# Side-chain swaps in a minibinder for an MmcQ/YjbR family protein

Our target is an MmcQ/YjbR family DNA-binding protein from Actinomycetota.

Here is its sequence: MSSASRQARPEDIDEICRSLPETELGTSWGDRPTWKVPRGDKGKGFVLYRMPHKTAVDPDTGEMYDDVVVIMTPTEVEKNALVEDRSTPFFTIDHFRGYSAVLVRQSQLGEISRQELLEVITDAWATKAPKKLVREHLGE

And here is our starting binder: GAFEEFQRLFPKLEPSIQRWFERPSRFRETLRRYIEGTAAGDPEGAAAAARELLKLVEIVLRAQEEVEAKRR

Every structure and binding effect we discuss is predicted by computation, and none is measured.

## 1. R to Y at position 26

Swapping R to Y at position 26 renders the binder far less potent in the prediction. In helix 3, R26 makes a salt bridge with target D85 and a hydrogen bond to target S87. With tyrosine, no reliable binding pose emerges, which suggests that this acidic patch needs the positive charge.

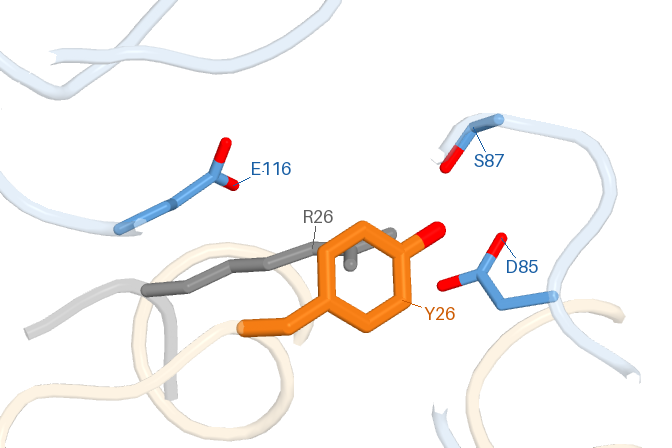
R to Y at position 26 beside target D85, S87 and E116, with the old side chain gray, the new one orange and target residues blue. Only one of the repeated predictions is pictured each time, with dashes for its possible hydrogen bonds; the description keeps to bonds found in a majority of the models.

## 2. P to E at position 24

The form with P to E at position 24 is predicted to grip the target far less tightly. This loop proline only grazes target E119, yet the mutant cannot be placed with confidence. Repulsion between the two glutamates is a plausible reason.

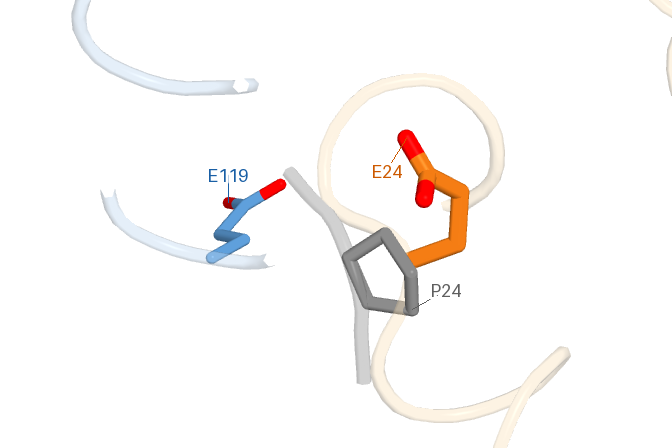
P to E at position 24, laid onto the parent's pose, with target E119.

## 3. Q to I at position 64

Set against the parent sequence, our best design so far, Q to I at position 64 is computed to be far worse. In helix 4, Q64 just brushes target V77, and isoleucine leaves the pose uncertain. So faint a contact doesn't explain the loss.

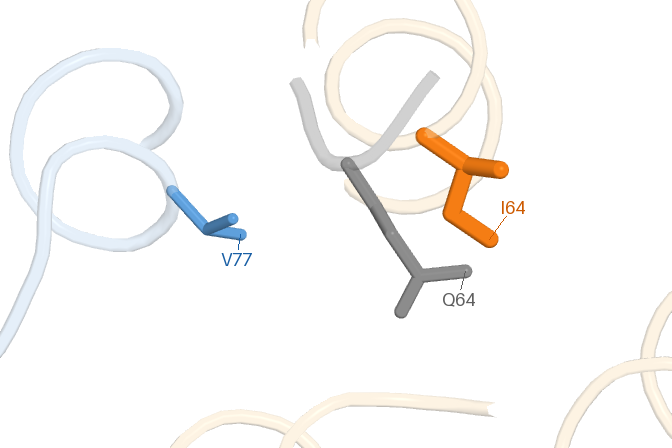
Q to I at position 64, laid onto the parent's pose, with target V77.

## 4. R to F at position 23

With R to F at position 23, predicted binding is severely impaired. R23 reaches from helix 2 to form a salt bridge with target D123. Phenylalanine has no charge to offer, which may be why we get no dependable pose.

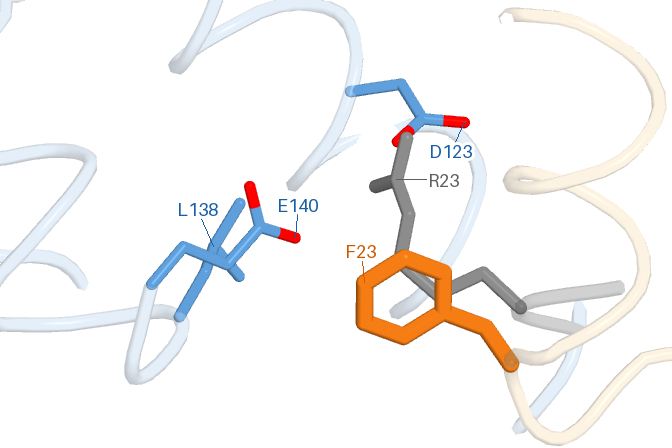
R to F at position 23, laid onto the parent's pose, with target D123, L138 and E140.

## 5. K to R at position 55 and E to Q at position 66

Together, K to R at position 55 and E to Q at position 66 are predicted to render the binder more potent. Both sit in helix 4. K55 has no lasting target contact, whereas R55 forms a salt bridge with target D85. E66 holds a negative charge near target E84, whereas neutral Q66 hydrogen-bonds to target N80 and E84. Elsewhere, binder W20 picks up target L82, and binder I59 loses its packing against target E84.

Added attraction and relieved repulsion could both help, and we can't divide the credit. This mutant becomes the parent sequence.

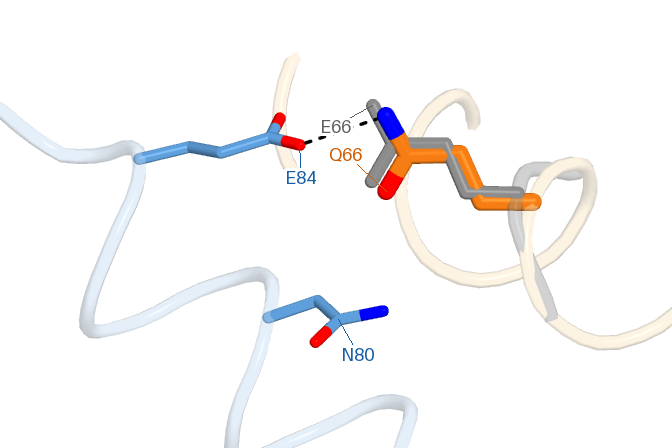
E to Q at position 66, with target N80 and E84.

## 6. R to E at position 62

The form with R to E at position 62 is expected to hold the target much less tightly. The salt bridge from R62, in helix 4, to target E84 disappears, and the glutamate finds no steady partner, probably because like charges repel. Binder I59 regains its contact with target E84, but that apparently can't compensate.

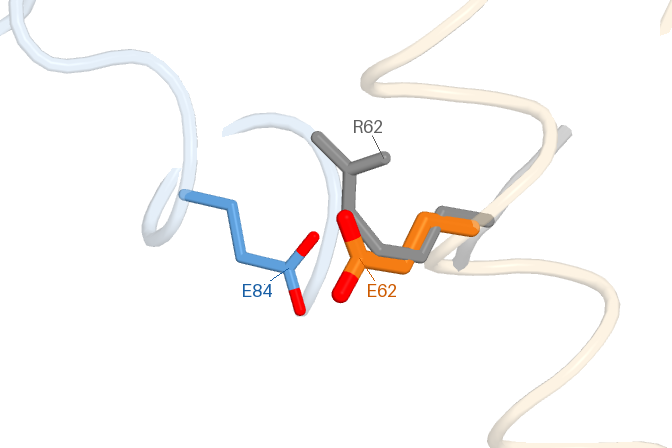
R to E at position 62, with target E84.

## 7. R to H at position 62

Compared with the parent sequence, R to H at position 62 comes out about equivalent in the prediction. Histidine replaces the salt bridge to target E84 with a hydrogen bond. So a compatible polar partner seems to be enough here. We keep R62.

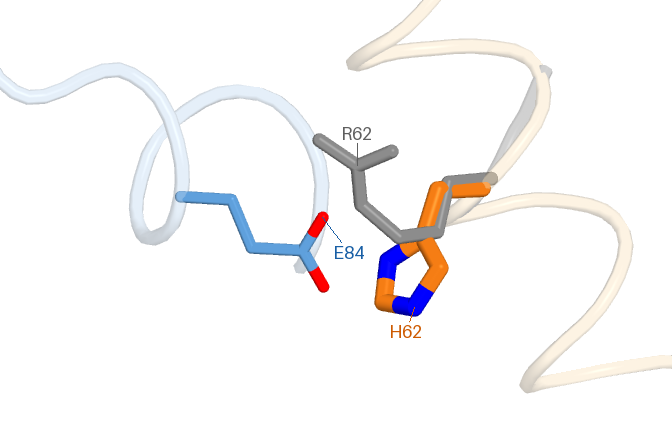
R to H at position 62, with target E84.

## 8. I to F at position 17

Under I to F at position 17, modelled binding is greatly weakened. I17, in helix 2, rests against target V77, while the mutant has no trustworthy pose. Both side chains are hydrophobic, so the likely trouble is the ring's size and shape.

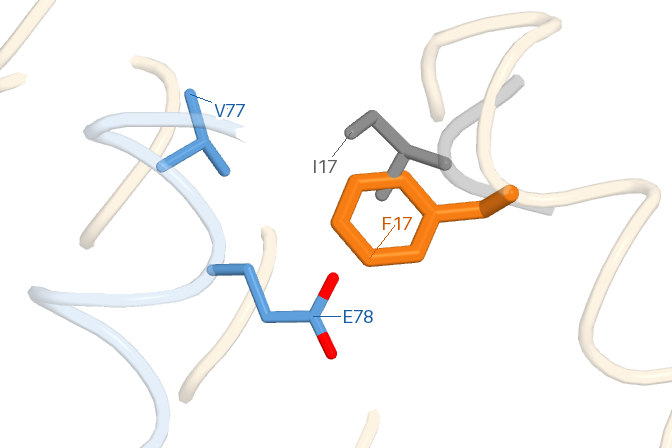
I to F at position 17, with target V77 and E78.

## 9. V to M at position 60

Swapping V to M at position 60 leaves the binder with far lower predicted potency. The valine, in helix 4, lightly contacts target V77 and A81. Methionine settles against target A81, but binder Q64 loses its contact with target V77. Perhaps the longer side chain disturbs how the helix sits.

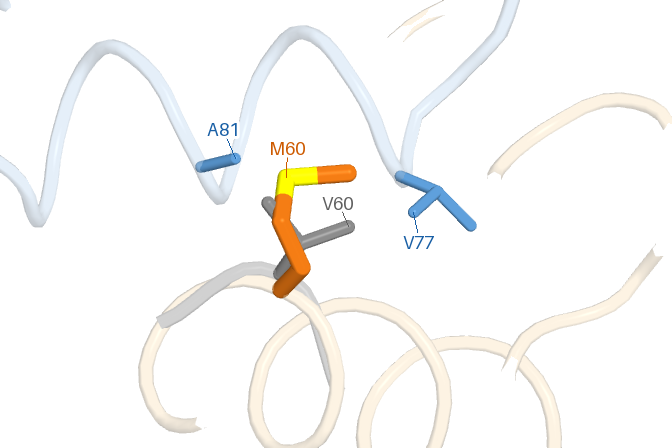
V to M at position 60, with target V77 and A81.

## 10. R to N at position 26 and I to S at position 59

The form with R to N at position 26 and I to S at position 59 has a far weaker predicted grip. In the parent sequence, R26 makes salt bridges with target D85 and E116 and a hydrogen bond to target S87, while I59 lies against target A81 and D85. The mutant gives no convincing pose. It sheds both a charge and hydrophobic surface, and either loss could be responsible.

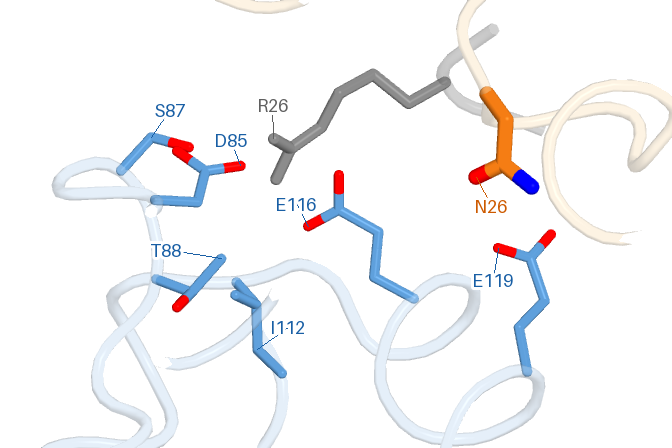
R to N at position 26, laid onto the parent's pose, with target D85, S87, T88, I112, E116 and E119.

## 11. R to L at position 23

Next to the parent sequence, R to L at position 23 is computed to be much worse. Arginine here forms salt bridges with target D123 and E140, whereas leucine scarcely reaches D123. Binder S25 also loses a hydrogen bond to target E119. As with phenylalanine, hydrophobic bulk seems a poor substitute for charge.

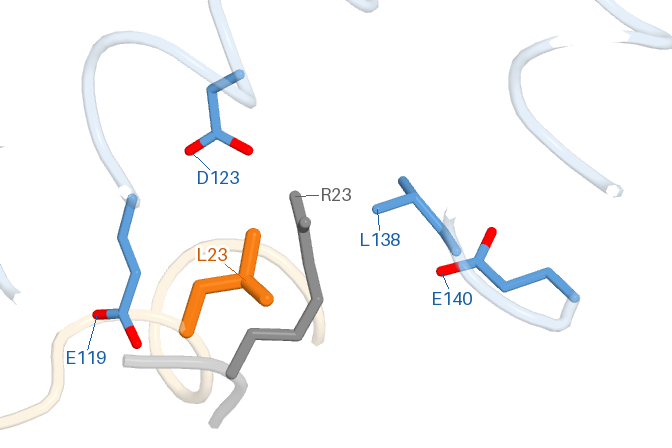
R to L at position 23, with target E119, D123, L138 and E140.

## 12. A to Y at position 63

With A to Y at position 63, expected binding is sharply reduced. A63, in helix 4, nestles against target V77, N80 and A81. With tyrosine we have no reliable pose, most likely because there is no room for a ring.

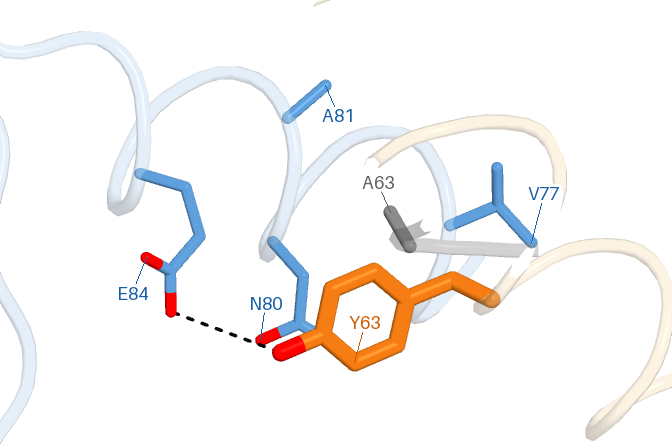
A to Y at position 63, with target V77, N80, A81 and E84.

## 13. P to Q at position 24

Swapping P to Q at position 24 renders the binder more potent in the prediction. Proline skims target E119, and glutamine only skims E119 and D123. But notice binder R26, which gains a hydrogen bond to the backbone of target S87 and packing against target E116.

Perhaps glutamine lets the loop adjust without bringing the negative charge of glutamate, though we saw that swap in an earlier parent. This mutant becomes the parent sequence.

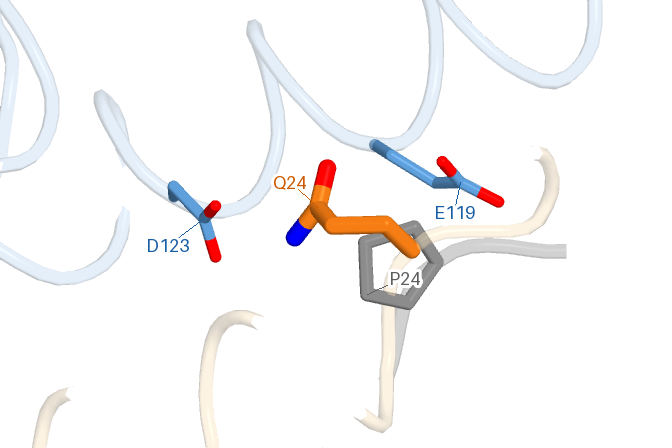
P to Q at position 24, with target E119 and D123.

## 14. P to A at position 11 and R to N at position 71

The form with P to A at position 11 and R to N at position 71 is predicted to grip about as tightly as the parent sequence. These positions, in helices 1 and 4, make no persistent target contact before or after. Neither swap is carried forward.

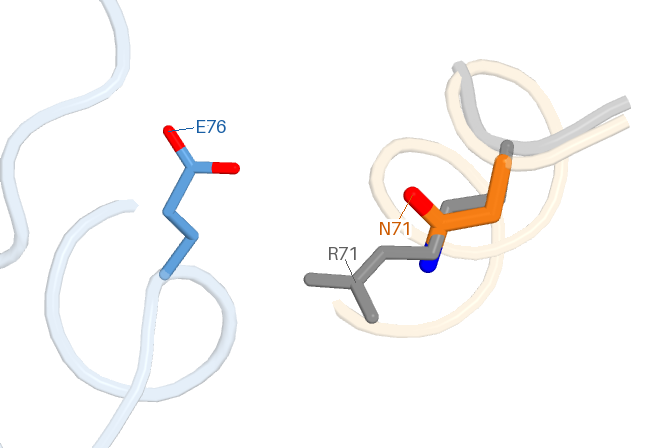
R to N at position 71, with target E76.

## 15. S to D at position 16 and I to R at position 35

Against the parent sequence, S to D at position 16 with I to R at position 35 is computed to be roughly equivalent. Old and new residues alike, in helices 2 and 3, lack a steady target partner, which may be why the added charges are tolerated. The parent sequence stays.

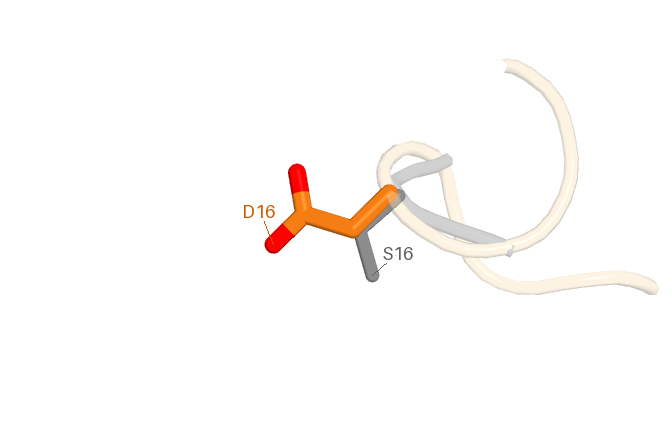
S to D at position 16, with no target residue near enough to draw.

## 16. F to Y at position 3 and I to R at position 35

Under F to Y at position 3 and I to R at position 35, predicted binding is essentially preserved. These sites, in helices 1 and 3, have no stable hold on the target in either version. We keep neither swap.

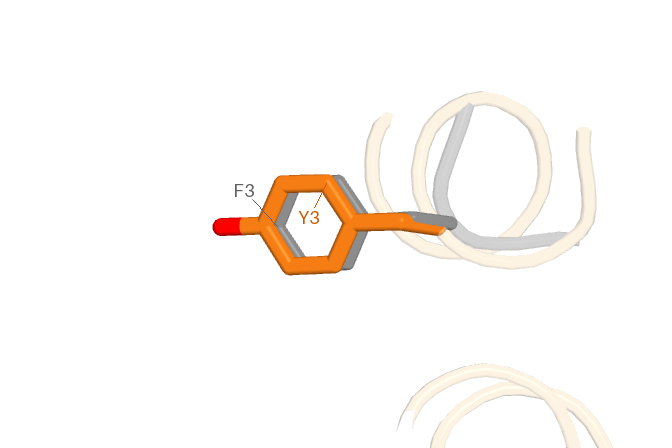
F to Y at position 3, with no target residue near enough to draw.

## What the predictions favor

Our best design carries P to Q at position 24, K to R at position 55 and E to Q at position 66. It is predicted to bind far better than the starting binder, with a confidently modelled interface.

Here is its sequence: GAFEEFQRLFPKLEPSIQRWFERQSRFRETLRRYIEGTAAGDPEGAAAAARELLRLVEIVLRAQEQVEAKRR

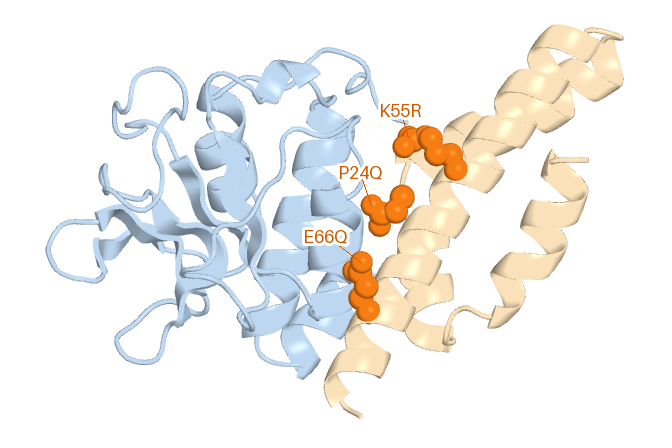
The whole final complex, with the target pale blue, the binder pale orange and side chains that differ from the start as orange spheres.

So what does this target want? The predictions favor positive or neutral polar side chains facing its acidic surface. Binder R23 pairs with target D123, R26 with target D85 and E116, R55 with target D85, and K70 with target E76. Position 62 can meet target E84 with arginine or histidine. Binder S25 hydrogen-bonds to target E119 and Q66 to target N80 and E84, while glutamine is favored at loop position 24.

Around target V77 and A81, they favor compact hydrophobic side chains, as in binder I17, V60 and A63. Binder W20, I59 and V67 add packing, though none is varied alone.

And what should we avoid? The predictions argue against acids at binder positions 24 and 62, and probably 66, and against trading R23 or R26 for hydrophobic or aromatic residues. They also disfavor isoleucine at 64 and extra bulk at 17, 60 or 63.